The target was transmembrane protein 254 from Filarioidea.

Target sequence: MNDFFKSPHLMWWILVPVALLINFMTWYDAHWFGQFGVSGKFLELLGVRFPSFFIATNLFALIAHLGESMYSLKLCNLLRISRNNTLKWMLQTFILGYPSLRILLSRNVMSRHR

Starting minibinder sequence: SEEELEELKKERRELLKKMGAKAREMEALLAIILAVVEAGPSPENEKKLKIAIKAFLKAFSEFKKLFARLDKVMSEIEDIEEAQ

Predicted structure:
């Protein structure tokens, strides 16, 4: 009955992929950042000195996004969202993580208090 | 309402301005941190590094609070505009 699909504001669609790319590149090729001023040289230092940290944060991000996407499936079932929109929610939540999931969470809270 | 929407848009502009200023403060602190690291280890340099890192983390905490408010403001603007 309450079928819907909603995207977080555009800032999240830019911020999350850029952050994930920076985190991946800091592990994959930290020296590439050395050309981008003070902030880039700081990332280069971190990636060269602490590569295991960035391996761990990349894995954590992947696992967290997968977990959040799977949880979004549970929430979509509880909210009786259509199959087509459930797939959209799972994909969006896998890409964006919590910014997407929190929309479902807030709708679930509102539906329990209605 | 149209009045609420305009007040939210004004807050968004002010938040972006404050966040830009904080980001520049954070970058200046990074420059200090890098310079202290390049100067090498010493008891004096370790004290300078600790102070600079603490200042950076405080600035970052303030930036995060501004971002959290910006996120709410932008979501509210979108909700109002979609209802129109």
């Amino acid at each position: 009955m309450n079928d819907f699909f909603k995207s977080p504001h555009l800032m999240w669609w830019i911020l999350v992929p850029v952050a994930l790319l920076i985190n991946f590149m800091t592990w994959y090729d930290a020296h590439w950042f050395g050309q981008f001023g003070v902030s880039g040289k700081f990332l280069e230092l971190l990636g060269v000195r602490f590569p295991s940290f960035f391996i761990a944060t990349n894995l954590f991000a992947l696992i967290a996004h997968l977990g959040e996407s799977m949880y979004s499936l549970k929430l979509c079932n509880l909210l009786r969202i259509s199959r087509n929109n459930t797939l959209k929610w799972m994909l969006q939540t896998f890409i964006l993580g919590y910014p997407s999931l929190r929309i479902l969470l807030s709708r679930n809270v509102m539906s329990r208090h209605r | 309402s149209e009045e609420e929407l305009e007040e939210l848009k004004k807050e968004r502009r002010e938040l972006l301005k404050k966040m830009g200023a904080k980001a520049r403060e954070m970058e200046a602190l990074l420059a200090i941190i890098l310079a202290v690291v390049e100067a090498g280890p010493s008891p004096e340099n370790e004290k300078k590094l600790k102070i600079a890192i603490k200042a950076f983390l405080k600035a970052f905490s303030e930036f995060k609070k501004l971002f959290a408010r910006l996120d709410k403001v932008m979501s509210e603007i979108e909700d109002i505009e979609e209802a129109q």

All structures and outcomes described here were computed, and none was measured experimentally.

The first trial applied F67A/D71E/D79E to the starting design, the initial reference, and predicted affinity fell sharply. On the binder's second helix, F67 had rested against target M11, W12 and L15. D71 had hydrogen-bonded to target H9 and W12 and formed a salt bridge with R102, while D79 had paired with target K6. The variant could not be placed reliably, and the loss could not be assigned to any one swap.

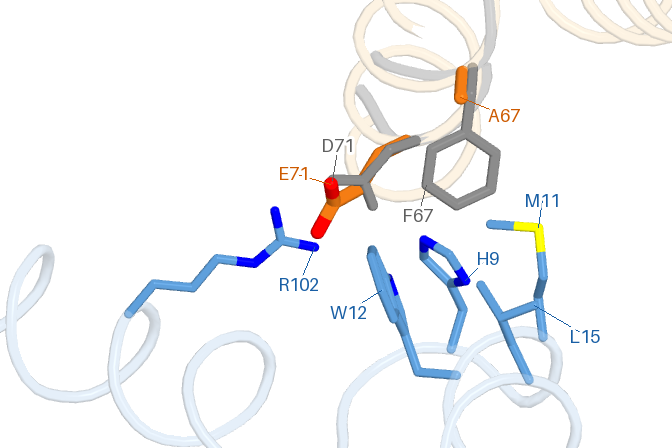
D71E and F67A near target H9, M11, W12, L15 and R102, with the variant laid onto the earlier pose (old side chains gray, new ones orange, target residues blue). Throughout, dashed lines are the polar contacts of just the one model drawn; the discussion ignores those that don't recur across predictions.

S75T, also on the second helix, came out ahead in the prediction and became the reference. Serine and threonine both only grazed target H9 and R102. Threonine keeps the hydroxyl and adds a methyl group, but the contacts did not explain the gain.

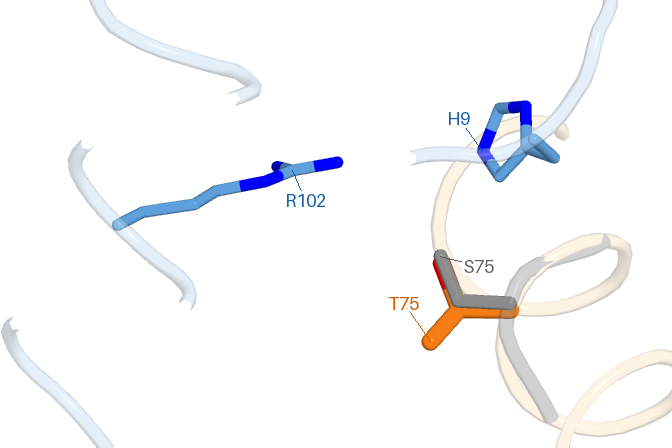
S75T beside target H9 and R102.

T75D left predicted affinity about the same, and T75 was retained. Aspartate remained at the fringe of target H9 and R102, forming no salt bridge despite the nearby arginine, and binder E78 lost its packing against H9.

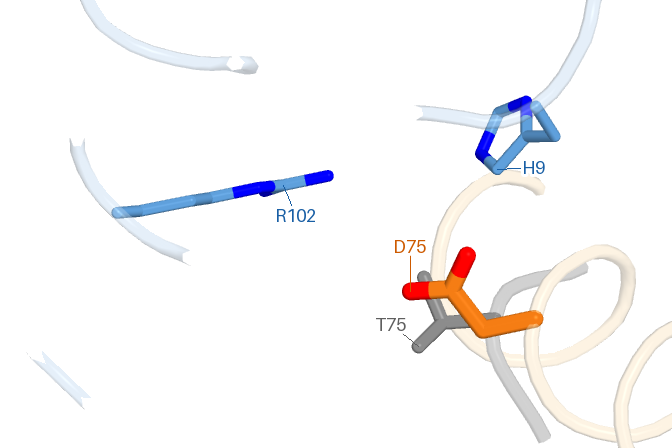
T75D beside target H9 and R102.

With M74V, the modelled interaction got weaker, so methionine stayed. From the second helix, M74 had reached both target H9 and M11, whereas valine reached only H9. The hydrogen bond from binder D71 to target H9 and the salt bridge from binder D79 to target K6 also disappeared. A short, branched side chain probably could not span this patch as flexible methionine did.

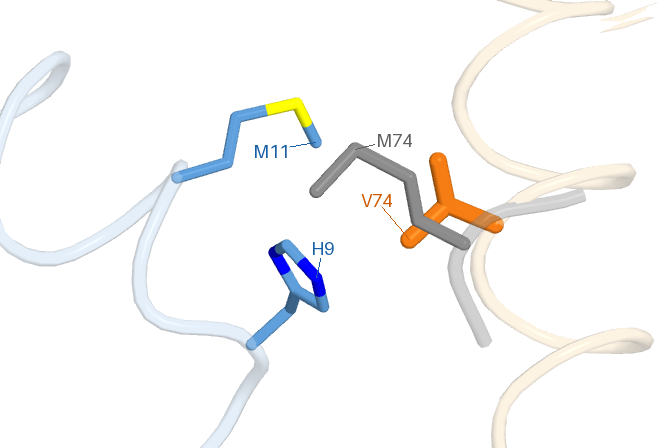
M74V with target H9 and M11.

L30A, on the first helix, raised predicted affinity and was carried forward. Alanine still met target F42, while binder I33 and F56 gained contact with that ring and binder V37 with target L45. Trimming the leucine apparently let the surrounding hydrophobic surface settle closer, outweighing the loss of the hydrogen bond between binder D71 and target H9.

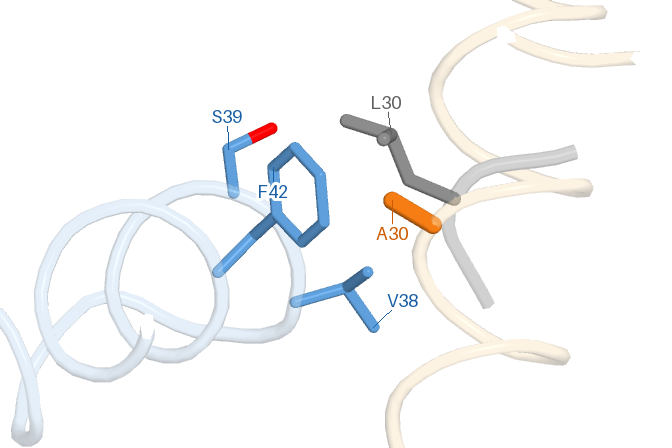
L30A with target V38, S39 and F42.

E27L weakened the modelled interaction greatly and was discarded. This first-helix glutamate had lain against target V38 and hydrogen-bonded to S39. Leucine cannot make that bond, which may explain the loss, although the variant gave no dependable pose to inspect.

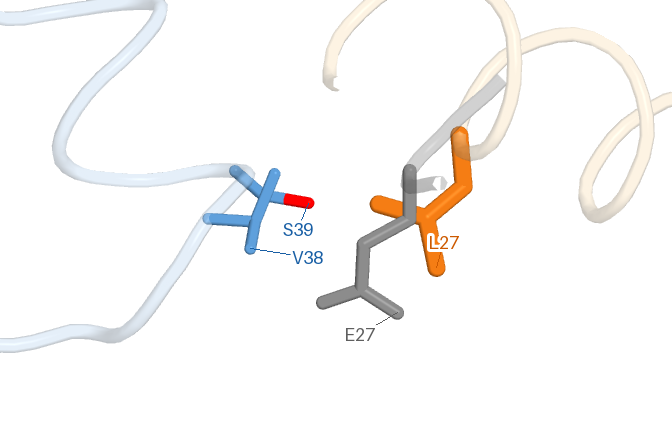
E27L with target V38 and S39.

A30F came out far behind in the prediction, leaving the reference unchanged. Alanine had fitted against target F42, but with phenylalanine the binder's placement became uncertain. Together with the gain from L30A, this suggested that the position had little room for bulk.

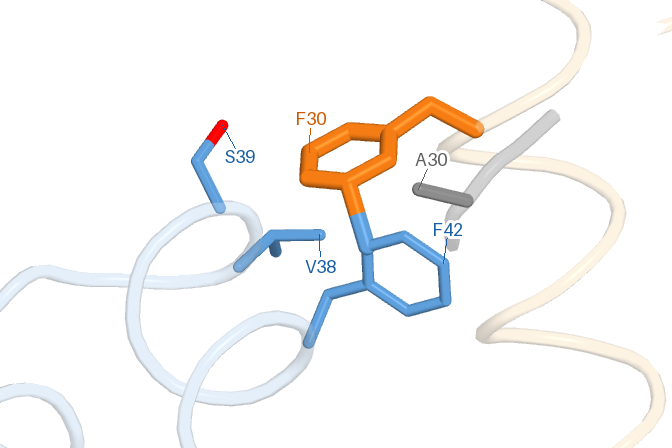
A30F with target V38, S39 and F42.

Predicted affinity also fell steeply with D71E alone, and aspartate was kept. D71 had contacted target W12 and formed a salt bridge with R102, whereas the variant had no reliable pose. Glutamate carries the same charge on a chain longer by one methylene, so the placement of the carboxylate seemed to matter. This swap might have sufficed for the loss in the first trial, though that did not show its companions to be harmless.

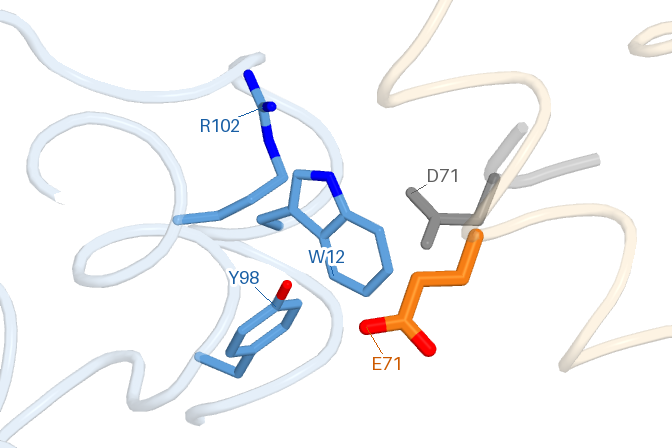
D71E with target W12, Y98 and R102.

E78Q strengthened the modelled interaction and joined S75T and L30A in the reference. Near the end of the second helix, glutamate had only brushed target H9. Glutamine packed against it and hydrogen-bonded to the backbone of target S7 and H9, while binder D71 gained bonds to H9 through both its backbone and its side chain. An amide can donate hydrogen bonds as well as accept them, which probably suited the exposed backbone of this loop better than a carboxylate did.

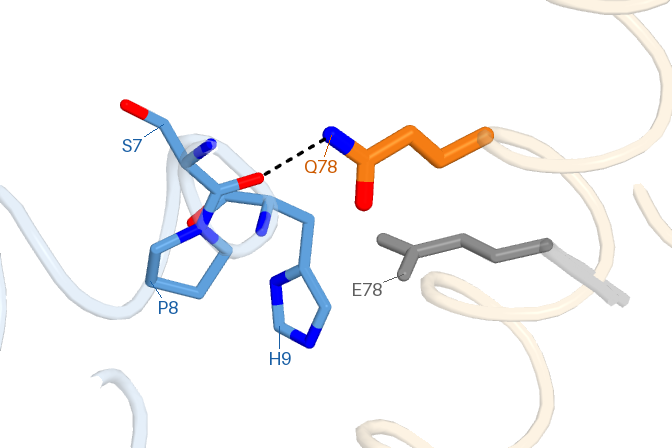
E78Q with target S7, P8 and H9.

L49I finished about level in the prediction and was not adopted. Neither side chain at this second-helix position made a persistent contact with the target, consistent with a conservative swap away from the interface.

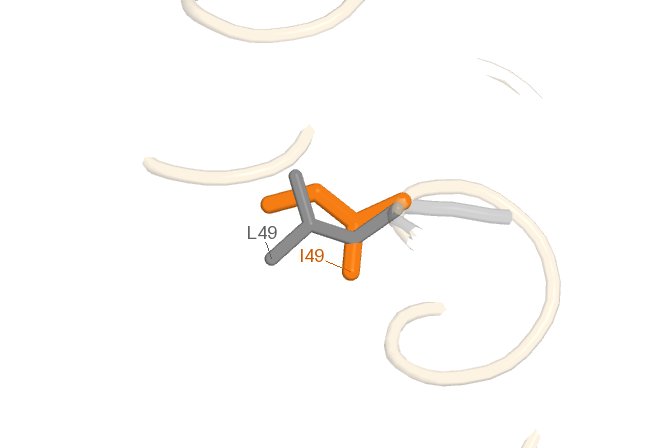
L49I, with no target residue close enough to be drawn.

A30F, repeated on the reference containing Q78, lowered predicted affinity and was set aside. This time the phenylalanine could be placed, touching target S39 as well as F42, but binder F56 lost its contact with F42. The ring seemed to gain its own contact at a neighbour's expense.

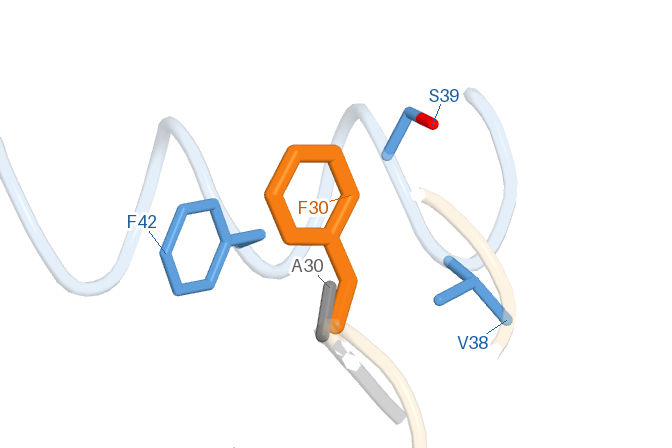
A30F near target V38, S39 and F42.

The modelled interaction got weaker with L34Y, so leucine remained. From the first helix, L34 had lain across target K41, F42 and L45. Tyrosine kept only K41, and binder E27 no longer rested on target V38. The flat, polar-tipped ring probably fitted this helical surface less well than a branched aliphatic side chain.

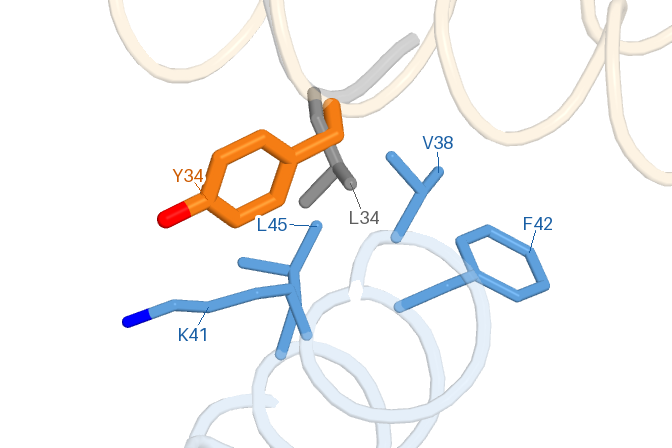
L34Y with target V38, K41, F42 and L45.

D71M brought a large fall in predicted affinity and was rejected. Methionine could reproduce neither aspartate's salt bridge with target R102 nor its side-chain hydrogen bonding to H9 and W12. Their loss was the likely cause, although no trustworthy pose emerged.

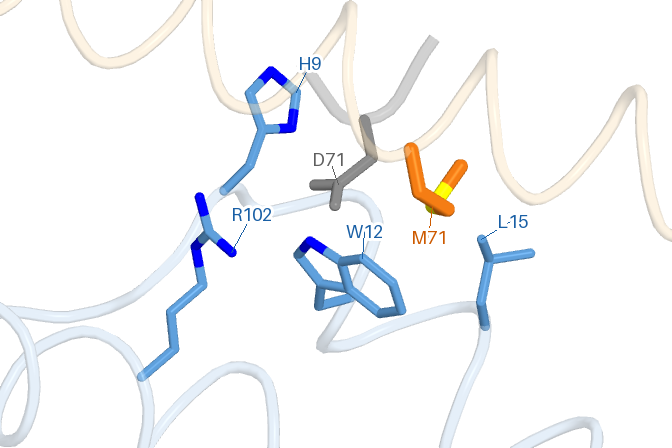
D71M with target H9, W12, L15 and R102.

A23F/L29H/E82I came out ahead in the prediction, and all three swaps entered the reference. On the first helix, F23 made glancing contact with target S39 where alanine had made no lasting contact, and position 29 stayed off the interface. At the end of the second helix, I82 only skimmed target K6, with which glutamate had formed a salt bridge. Binder E27 also lost its packing on target V38, and Q78 its bond to the backbone of target H9. These contacts did not account for the gain, and no swap could be credited individually.

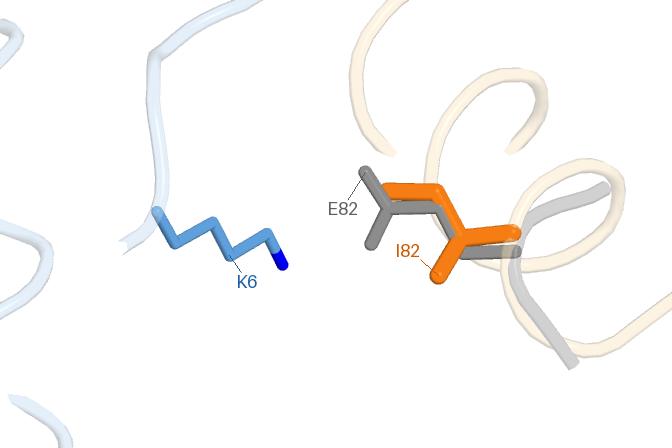
E82I beside target K6.

D71L made the modelled interaction much weaker and was not kept. Leucine still touched target W12, but the hydrogen bonds and salt bridge vanished and the binder shifted. Binder F67 left target M11 and W12, and M74 moved from target H9 to W12. New contacts of binder R12 with target M11 and binder T75 with target R102 did not compensate. Since leucine resembles aspartate in shape, the polar bonds probably held the helix in register.

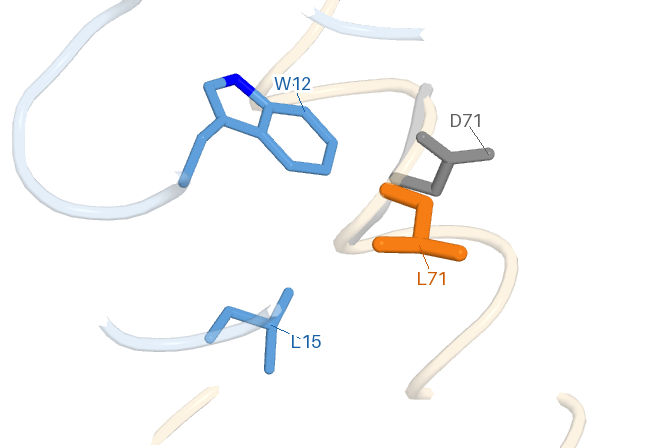
D71L with target W12 and L15, the old binder laid onto the new pose.

With F23W/D71E/D79S, predicted affinity dropped far below that of the reference, which stood. W23, like phenylalanine, only grazed target S39. E71 touched target W12 without any of aspartate's polar bonds, S79 gave up the salt bridge to target K6, and binder Q78 lost its bond to the backbone of target S7. D71E was a plausible cause given its earlier effect alone, but the contributions were not separated here.

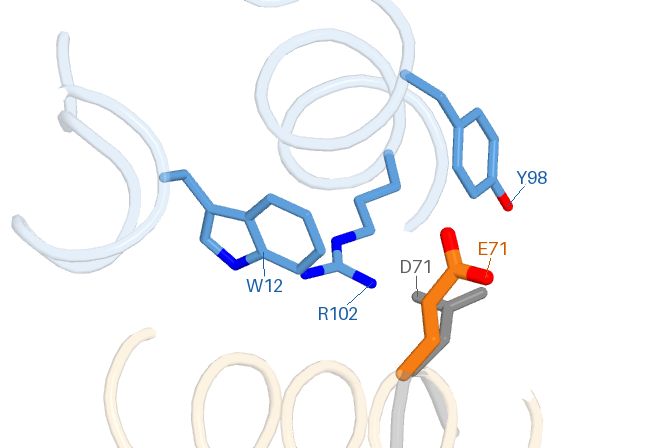
D71E with target W12, Y98 and R102, the old binder laid onto the new pose.

A30F, now on the reference containing F23, H29 and I82, fell far behind in the prediction, and alanine stayed. The ring reached target V38 and S39 in addition to F42, yet binder F56 again lost F42. More contact at one residue thus did not mean a better interface, probably because its bulk obstructed the surrounding packing.

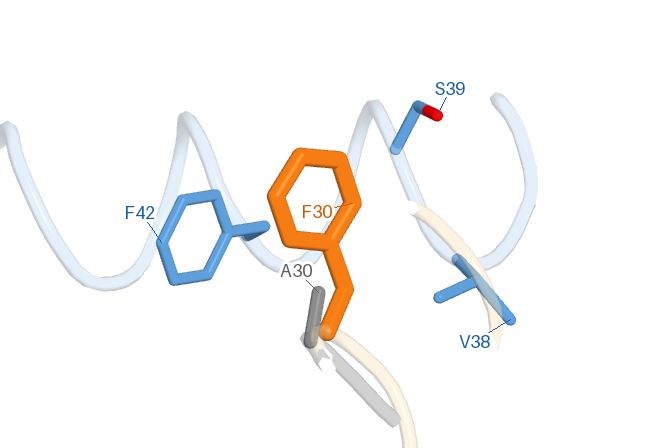
A30F alongside target V38, S39 and F42.

F56W/F67M/D71Y greatly weakened the modelled interaction and was discarded. W56, on the second helix, preserved the contact with target F42, but M67 lost phenylalanine's hold on target M11, W12 and L15, and Y71 retained only packing against W12. The binder shifted, bringing its R12, E27 and M74 against target M11, V38 and W12, respectively. Meanwhile, binder V37 parted from target L45, M74 from target H9, and Q78 from the backbone of target S7. The lost contacts pointed to positions 67 and 71 without isolating either.

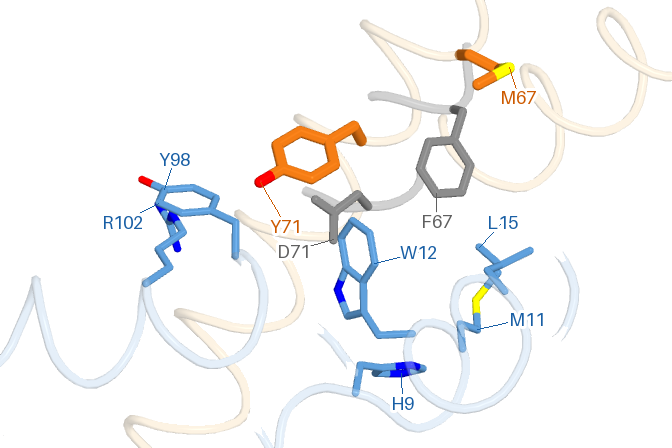
D71Y and F67M with target H9, M11, W12, L15, Y98 and R102.

The best design overall carried A23F/L29H/L30A/S75T/E78Q/E82I. It came out far ahead of the starting design in the prediction, and its interface was modelled with confidence.

Final sequence: SEEELEELKKERRELLKKMGAKFREMEAHAAIILAVVEAGPSPENEKKLKIAIKAFLKAFSEFKKLFARLDKVMTEIQDIEIAQ

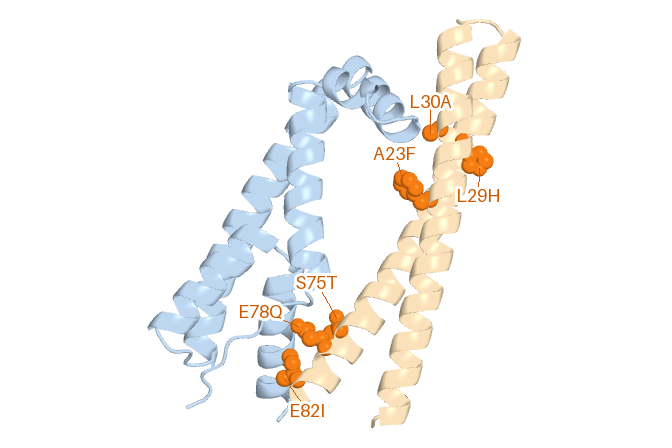
The whole final complex, with the target pale blue, the binder pale orange and the side chains that differ from the start as orange spheres.

The predictions favored a binder that engaged two regions of the target. At the first, aspartate at binder position 71 linked target H9, W12 and R102. Glutamate, methionine and leucine each caused a large fall in predicted affinity there, as did a combination containing tyrosine. Around it, the preferred design had a long hydrophobic methionine at 74 against target H9 and M11, and a glutamine amide at 78 for the loop backbone. It also retained aromatic F67 on target M11, W12 and L15 and acidic D79 opposite target K6, although neither was varied alone.

At the second region, the helical surface around target F42, the predictions favored a small alanine at binder position 30, aliphatic leucine at 34, and glutamate at 27 to hydrogen-bond with target S39, with binder A31, I33, V37 and F56 completing the hydrophobic packing. T75 and the F23/H29/I82 combination were favored for reasons the contacts left open. The changes to avoid were bulk at 30, tyrosine at 34, shortening 74 to valine, a hydrophobic replacement such as leucine at 27, and, most consistently, any change to the length or charge of D71.